# Mutating a nanobody against a LuxR-type helix-turn-helix protein

The starting design is a 115-residue nanobody that rests its three CDR loops and part of its framework against a mostly helical site. Its target is an HTH LuxR-type domain-containing protein from Flavobacteriaceae. All structures and changes in binding described here come from computation, not experiment.

Target sequence: MHKLQDLILKINSLKENNEYLSYQETLLVFKALKKISVEKVILEKVIRLIYYSKENDEKIKNLSFRESEIFKLIGFGLSSREISNLLSIQETTVSTHRKNIIKKLALSGAGKLNKIAYQHLQSQ

Starting nanobody: QVQLVESGGGLVQAGGSLRLSCAASGFTFSIYIMAWYRQAPGKEREWVAAISPNGSSAKYADSVKGRFTISRDNAKNTVYLQMNSLKPEDTAVYYCYVLSYEDYWGQGTQVTVSA

Predicted structure:
């Protein structure tokens, strides 16, 4: 079809000019494809998978240095008291950082934090 | 470029001792928490010990408490793991790790404890 041929030519011209899509641009392309495709359910599932795999990495990178230290120590299995002793800070400060980490990672609770922190360290 | 080079591994009989070293370069060593990990074949990576930036506080996994001691020399940019009363269960590749914004690991040193 003429409109499909024009779309493919446009994509190929980006490749020939060494123009590559960012994560966000790639996501926008898939969202646009969903609007014109009869396979809307399949494309919605693909879009969700792309979000899921990237969103966690982005959120962890947005932690502050202190939050990142505490997040990784949680992944070691250290208690708040053990973390406070290792970092020479108060347990209440550790608690505040844990709450901020939960908020920044958009987690439903503290149990999810421990699991995600452990999984992050295993993914090395 | 961050580099971590582990050494001191080898073959030792149960009940014996080894001292691992990790020479660090490419970053300001004295401001970071340092840790040791290990991985036995077919198993998940297991945290072993961690030490505060100035060396004043150390924490250990339950499986090694009382047998292993982590220490550091900030003048030499080196972290150590003294392993005493070694058991066959301690057989693994031991990795040095720096807790920074990015996850930096050494290449590991093999420790094998024979019965």
């Amino acid at each position: 079809m003429h409109k499909l041929q024009d779309l493919i030519l446009k994509i190929n011209s980006l490749k020939e000019n060494n123009e590559y899509l960012s994560y966000q641009e790639t996501l926008l392309v898939f969202k646009a494809l969903k609007k014109i495709s009869v396979e809307k359910v399949i494309l919605e599932k693909v879009i969700r998978l792309i979000y899921y795999s990237k969103e966690n990495d982005e959120k962890i990178k947005n932690l502050s240095f202190r939050e990142s230290e505490i997040f990784k120590l949680i992944g070691f299995g250290l208690s708040s008291r053990e973390i406070s002793n290792l970092l020479s800070i108060q347990e209440t400060t550790v608690s505040t950082h844990r709450k901020n980490i939960i908020k920044k990672l958009a987690l439903s609770g503290a149990g999810k934090l421990n699991k995600i922190a452990y999984q992050h360290l295993q993914s090395q | 470029q961050v580099q971590l080079v582990e050494s001191g591994g080898g073959l030792v009989q149960a009940g014996g001792s080894l001292r691992l070293s990790c020479a660090a370069s490419g970053f300001t060593f004295s401001i970071y928490i340092m840790a040791w990990y290990r991985q036995a074949p077919g198993k998940e990576r297991e945290w072993v010990a961690a030490i505060s930036p100035n060396g004043s506080s150390a924490k250990y996994a339950d499986s090694v408490k009382g047998r292993f001691t982590i220490s550091r020399d900030n003048a030499k940019n080196t972290v150590y793991l003294q392993m005493n009363s070694l058991k066959p269960e301690d057989t693994a590749v031991y990795y040095c790790y720096v807790l920074s914004y990015e996850d930096y690991w050494g290449q590991g040193t093999q420790v094998t404890v024979s019965a």

Residues are numbered sequentially along each chain, without an antibody numbering scheme. The nanobody's Ala35, Tyr37, Trp47, Ala50, Tyr97 and Leu99 surround the target's Phe76. Nearby, CDR1 and CDR2 meet the target's Leu86, while CDR3 reaches its Phe65 and Lys72. Each mutant is made from, and compared with, the best design so far.

## Asp103Thr

Asp103 in CDR3 forms a salt bridge with the target's Lys72, hydrogen-bonds to His120 and lies against Gln124. What does threonine do here?

The mutation is predicted to be deleterious, and the mutant cannot be placed reliably. Threonine's branched side chain may suit this spot poorly.

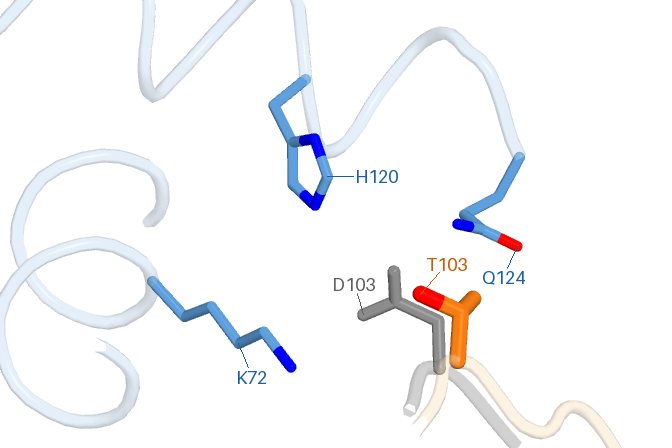
Asp103Thr overlaid on the earlier pose, with the old side chain gray, the new one orange and the target's Lys72, His120 and Gln124 blue. In every panel, a dashed line is a polar contact in that particular model; the description keeps to bonds found in a majority of the models.

## Ala58Tyr and Leu99Gln

Ala58 in CDR2 grazes the target's Leu86, and Leu99 in CDR3 rests on its Leu73 and Phe76. How does a mutant with tyrosine and glutamine in their places fare?

Predicted affinity falls, and no clear binding arrangement emerges. A polar amide could disrupt the hydrophobic patch, or tyrosine could crowd CDR2.

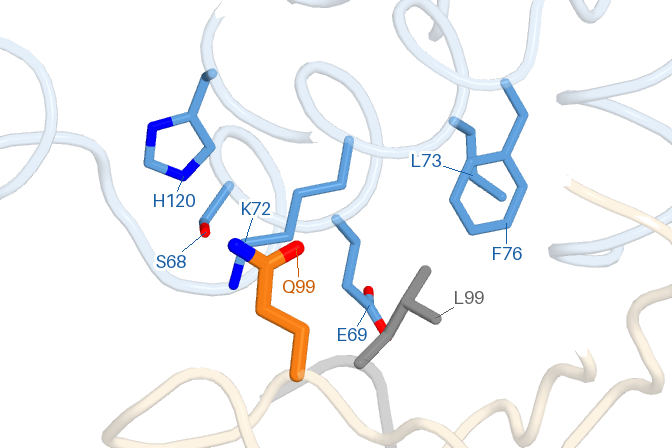
Leu99Gln overlaid on the earlier pose near the target's Lys72, Leu73 and Phe76.

## Pro53Arg

Pro53 in CDR2 has no consistent contact with the target. What happens with a long, positively charged arginine?

This is expected to help, and the mutant becomes the best design so far. Arg53 forms a salt bridge with the target's Glu69. That probably outweighs both its closeness to the target's positive Arg66 and the loss of the nanobody's Ser57 contact with Leu86.

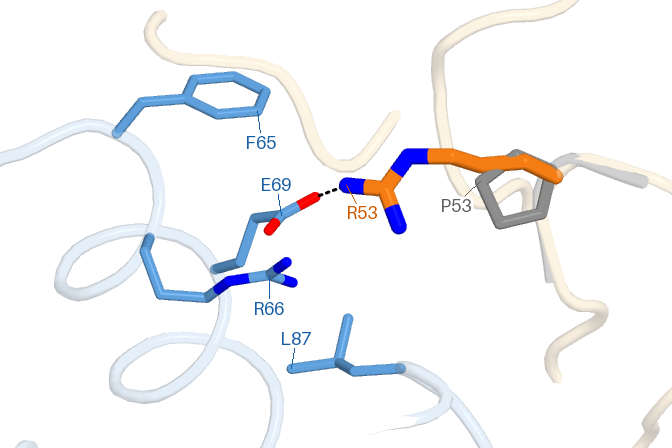
Pro53Arg beside the target's Phe65, Arg66 and Glu69.

## Lys59Asp and Tyr101Glu

Lys59 in CDR2 lies against the target's Glu82. Tyr101 in CDR3 touches the target's Ser64 and Phe65 and hydrogen-bonds to Lys72 and the Leu63 backbone. What if both become acidic?

The pair is predicted to be very harmful, leaving the pose uncertain. The new carboxylates may be repelled by the target's Glu82 and Glu69, though their effects cannot be separated.

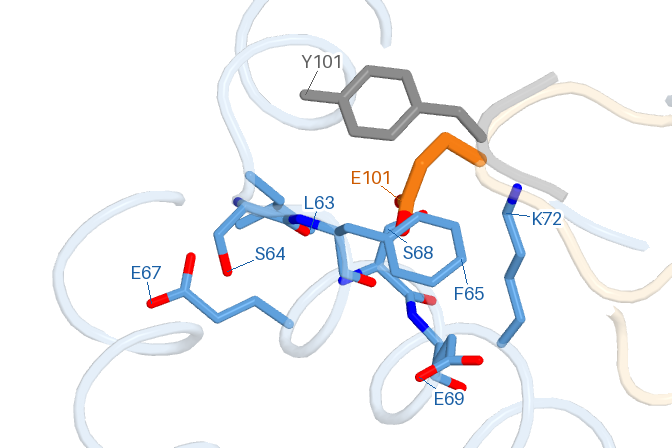
Tyr101Glu overlaid on the earlier pose near the target's Leu63, Phe65, Glu69 and Lys72.

## Arg53Lys and Ser57Leu

Arg53 pairs with the target's Glu69, while Ser57 in CDR2 only brushes its Asn85 and Leu86. What comes of lysine and leucine here?

Together they are expected to hurt, and the modelled complex is unreliable. Lysine keeps the positive charge, so leucine's bulk may be the likelier cause.

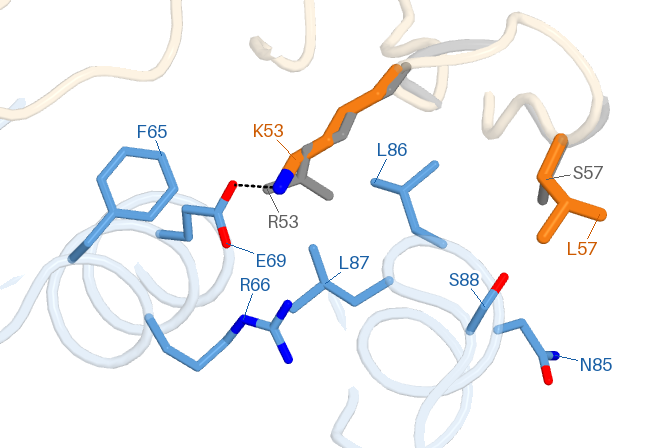
Arg53Lys and Ser57Leu near the target's Glu69, Asn85 and Leu86.

## Ser52Thr

Ser52 in CDR2 sits against the target's Leu86. Does adding a methyl group matter?

Predicted affinity falls sharply, with no trustworthy pose. The loop may have no room for a branched side chain here.

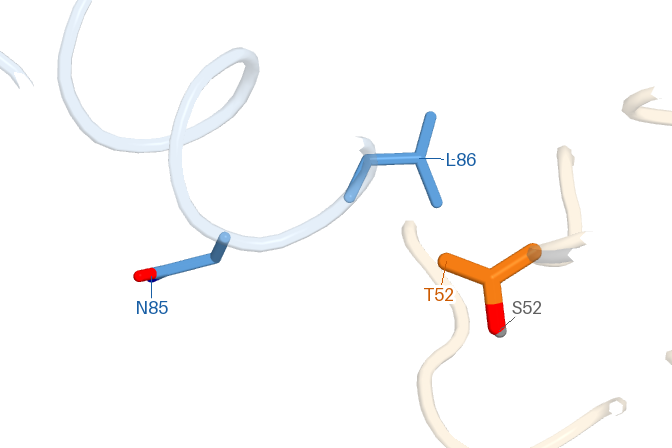
Ser52Thr overlaid on the earlier pose beside the target's Asn85 and Leu86.

## Asp103Pro

Asp103 still engages the target's Lys72, His120 and Gln124. How does proline compare?

Proline is predicted to be beneficial and is carried forward. It keeps only the packing against Gln124, while the nanobody's Arg45 gains a hydrogen bond to the target's Gln122 backbone. The salt bridge seems dispensable, and a small shift at this edge of the interface may explain the gain.

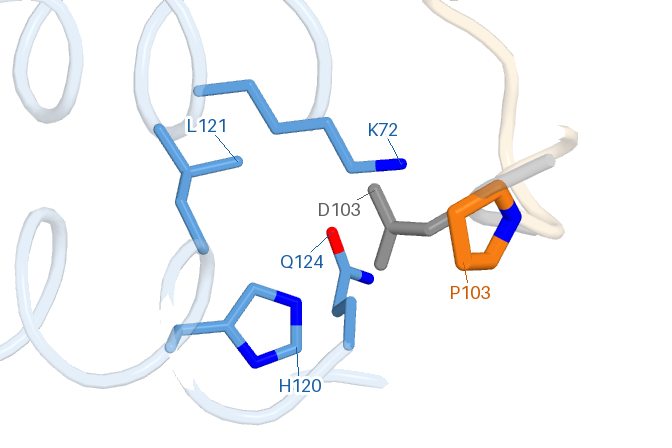
Asp103Pro with the target's Lys72, His120 and Gln124.

## Ala58Leu

The nanobody's Ala58 is just within reach of the target's Leu86. What does a larger hydrophobic side chain do?

It is predicted to be strongly deleterious. Leu58 finds no lasting contact, and the nanobody's Tyr101 loses touch with the target's Ser68. Bulk here may disturb CDR2, which would also fit the earlier mutant containing Ala58Tyr.

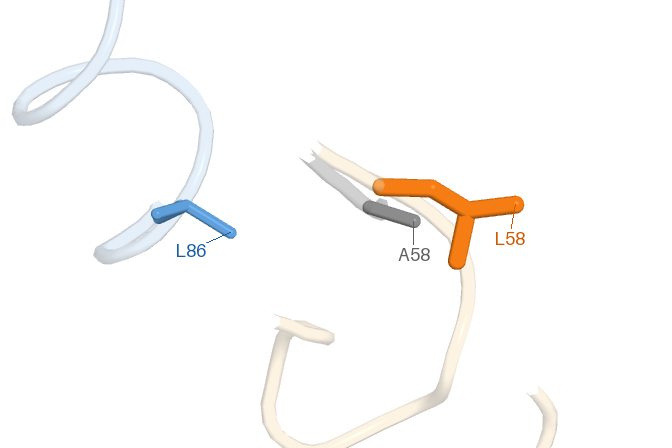
Ala58Leu near the target's Leu86.

## Tyr32Leu and Ala50Trp

Tyr32 in CDR1 leans on the target's Phe65, and Ala50 in CDR2 on its Phe76. What follows when they become leucine and tryptophan?

The combination is expected to hurt badly, and the mutant's placement is doubtful. Tryptophan may overfill the space around Phe76, but losing the tyrosine ring could also contribute.

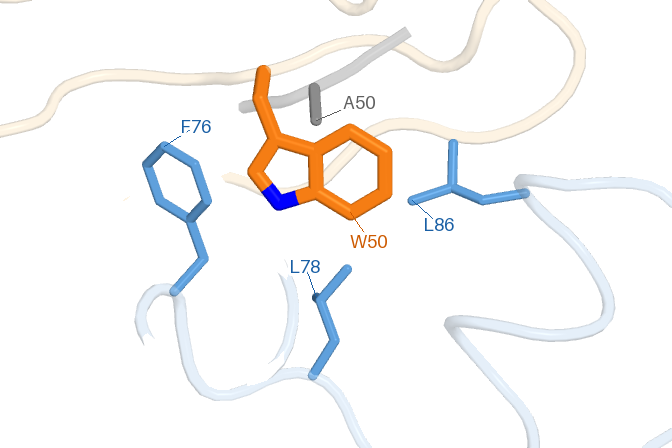
Ala50Trp among the target's Phe76, Leu78 and Leu86.

## Lys59Tyr

The nanobody's Lys59 now lies along the target's Glu82, Asn85 and Leu86 and hydrogen-bonds to Asn85. What changes with tyrosine?

The mutation is predicted to be neutral, so lysine stays. Tyr59 keeps those contacts and adds the target's Leu78, while the nanobody's Tyr32 loses Phe65. Reach seems to matter more here than positive charge.

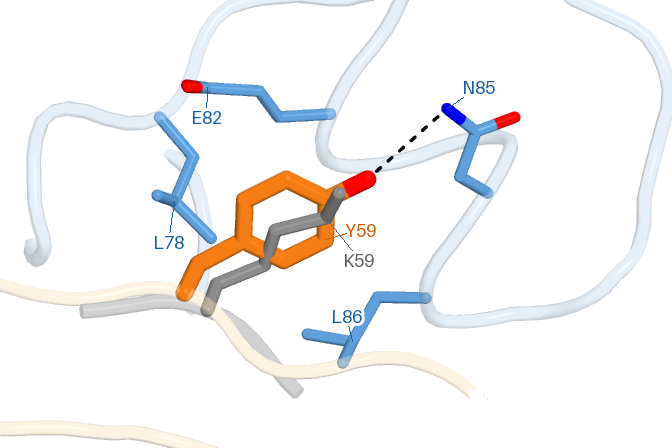
Lys59Tyr with the target's Leu78, Glu82, Asn85 and Leu86.

## Arg53Tyr

The nanobody's Arg53 bridges to the target's Glu69, close to Arg66. How does an uncharged aromatic ring fare there?

Predicted affinity falls steeply, and no dependable pose is found. Tyrosine cannot form the salt bridge, which suggests that the charge matters.

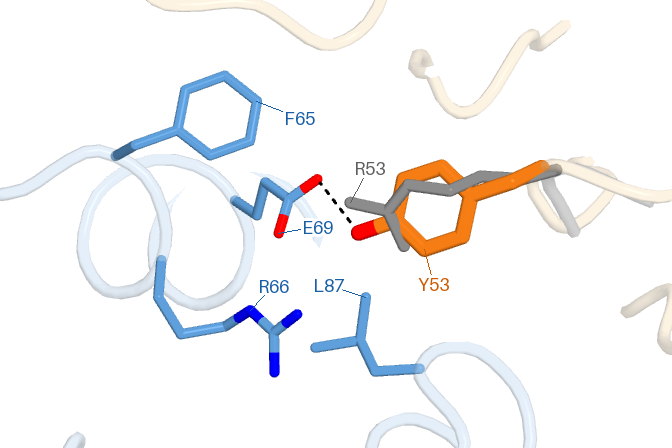
Arg53Tyr near the target's Phe65, Arg66 and Glu69.

## Arg53Lys and Tyr101Arg

Arg53 pairs with the target's Glu69. Tyr101 covers the target's Ser64, Phe65 and Ser68, with hydrogen bonds to Lys72 and the Leu63 and Phe65 backbones. What do lysine at 53 and arginine at 101 bring?

The pair is predicted to be helpful, giving a new best design so far. Lys53 keeps the salt bridge, still close to Arg66. Arg101 packs against Phe65 and hydrogen-bonds to the target's backbone at Lys61 and Leu63, and the nanobody's Tyr97 gains a hydrogen bond to Lys72. Arginine's reach may suit this stretch of backbone, but neither mutation is tested alone.

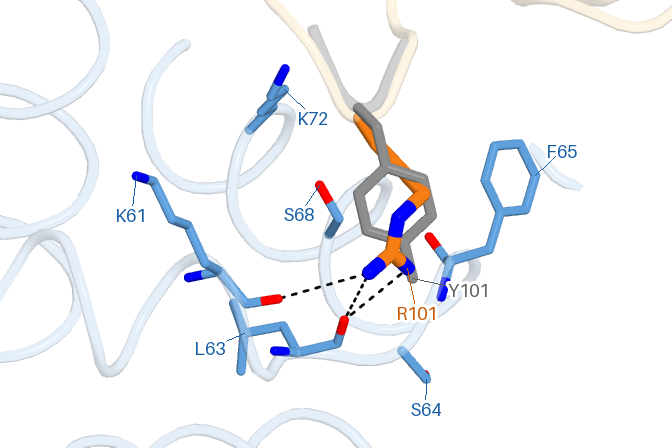
Tyr101Arg with the target's Lys61, Leu63 and Phe65.

## Pro103Ala

The nanobody's Pro103 touches only the target's Gln124. Does exchanging its ring for a methyl group matter?

Alanine is predicted to be harmless but no better, and proline remains. The Gln124 contact persists, so proline's rigidity appears unnecessary.

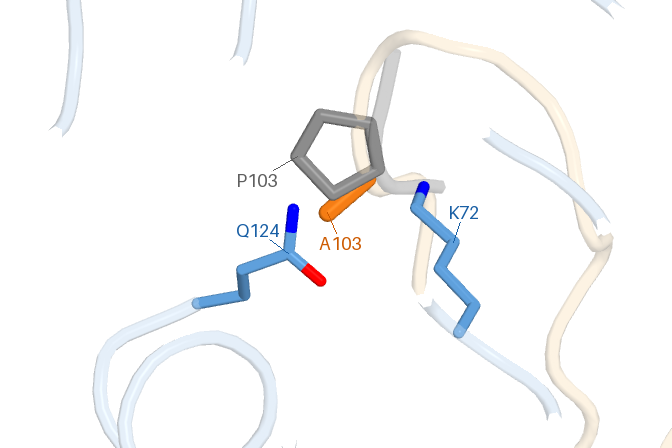
Pro103Ala near the target's Lys72 and Gln124.

## Tyr32Met

Tyr32 in CDR1 rests against the target's Phe65. What is the effect of a flexible methionine?

Predicted affinity falls. Met32 still touches Phe65, but the nanobody loses the Lys53 salt bridge to Glu69, the Lys59 contact with Leu78 and the Tyr97 hydrogen bond to Lys72. Tyrosine's shape may help seat the whole nanobody.

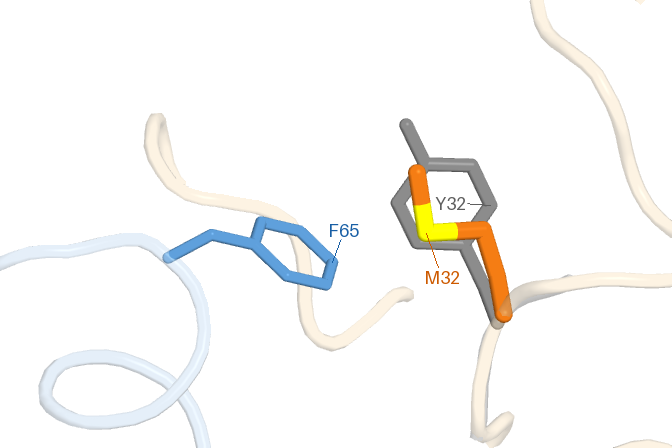
Tyr32Met beside the target's Phe65.

## Tyr97Trp and Ser100Tyr

In CDR3, Tyr97 lies against the target's Phe76 and hydrogen-bonds to Lys72, which the Ser100 backbone also binds. What happens when both grow, to tryptophan and tyrosine?

The mutant is predicted to be highly deleterious and has no convincing pose. Either ring could crowd the arrangement around Lys72.

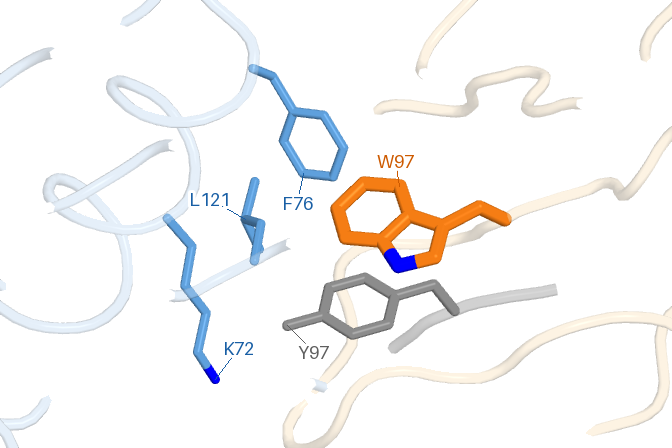
Tyr97Trp near the target's Lys72, Phe76 and Leu121.

## Pro103Asn

The nanobody's Pro103 packs against the target's Gln124. What does a polar asparagine offer?

Predicted affinity is about unchanged, and proline is kept. Asn103 adds hydrogen bonds to the target's Lys72, His120 and Gln124, but these may merely replace bonds to water.

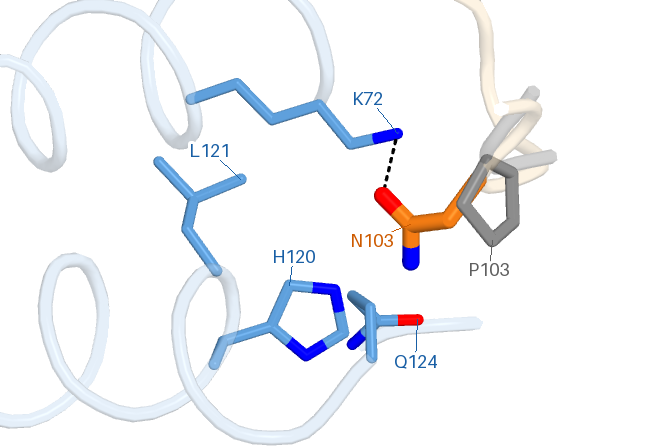
Pro103Asn with the target's Lys72, His120 and Gln124.

## Ala35Asp

Ala35 in CDR1 sits against the target's Phe76. How does aspartate fare here?

It is expected to hurt severely, and the pose becomes uncertain. Burying a charge against a hydrophobic ring is the likely cost.

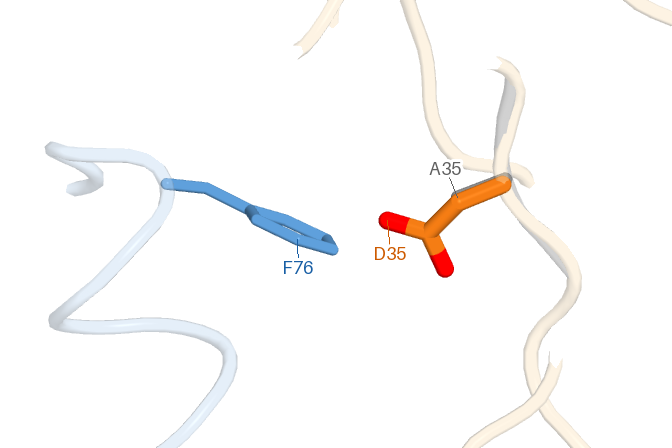
Ala35Asp overlaid on the earlier pose beside the target's Phe76.

## Tyr32Trp

The nanobody's Tyr32 meets the target's Phe65. What does a larger aromatic side chain do?

Tryptophan is predicted to be harmful. It still packs against Phe65, so the contacts do not explain the decline.

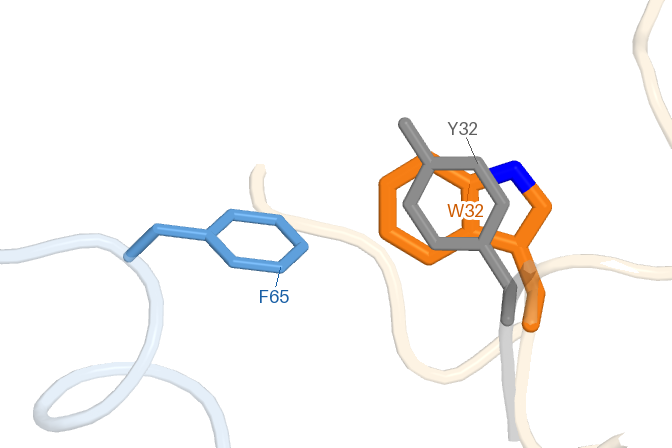
Tyr32Trp beside the target's Phe65.

## What this target wants from a binder

The best design overall carries Pro53Lys, Tyr101Arg and Asp103Pro. It is predicted to bind far better than the starting design, although its modelled interface is only moderately certain.

Final nanobody: QVQLVESGGGLVQAGGSLRLSCAASGFTFSIYIMAWYRQAPGKEREWVAAISKNGSSAKYADSVKGRFTISRDNAKNTVYLQMNSLKPEDTAVYYCYVLSREPYWGQGTQVTVSA

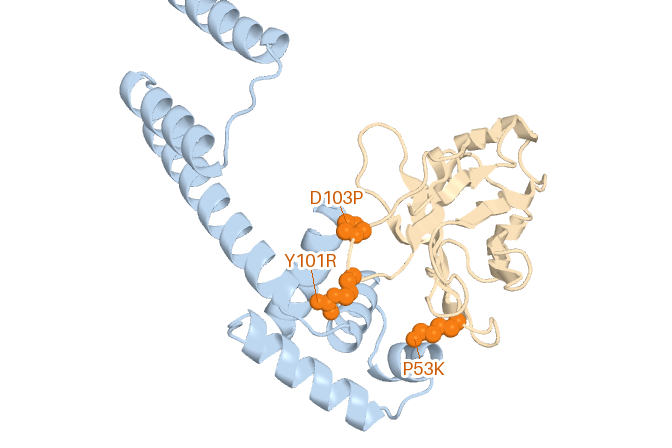
The final complex, with the target pale blue, the nanobody pale orange and the side chains that differ from the start shown as orange spheres.

The predictions favor an uncharged cradle for the target's Phe76, formed by the nanobody's small Ala35 and Ala50 together with Tyr37, Trp47, Tyr97 and Leu99. Around it, they favor a positive side chain at nanobody position 53 for the target's Glu69 and tyrosine at 32 against Phe65. Arginine at 101, reaching the target's backbone, does well alongside Lys53.

Nanobody position 59 accepts lysine or tyrosine. Position 103 does about equally well with proline, alanine or asparagine, while threonine fares worse than the original aspartate.

The predictions argue against charge beside the target's Phe76 and against enlarging the nanobody's Ser52 or Ala58. With less certainty, because these mutations come in pairs, they also discourage acids at 59 and 101, a polar residue at 99, and added bulk at 50, 57, 97 and 100.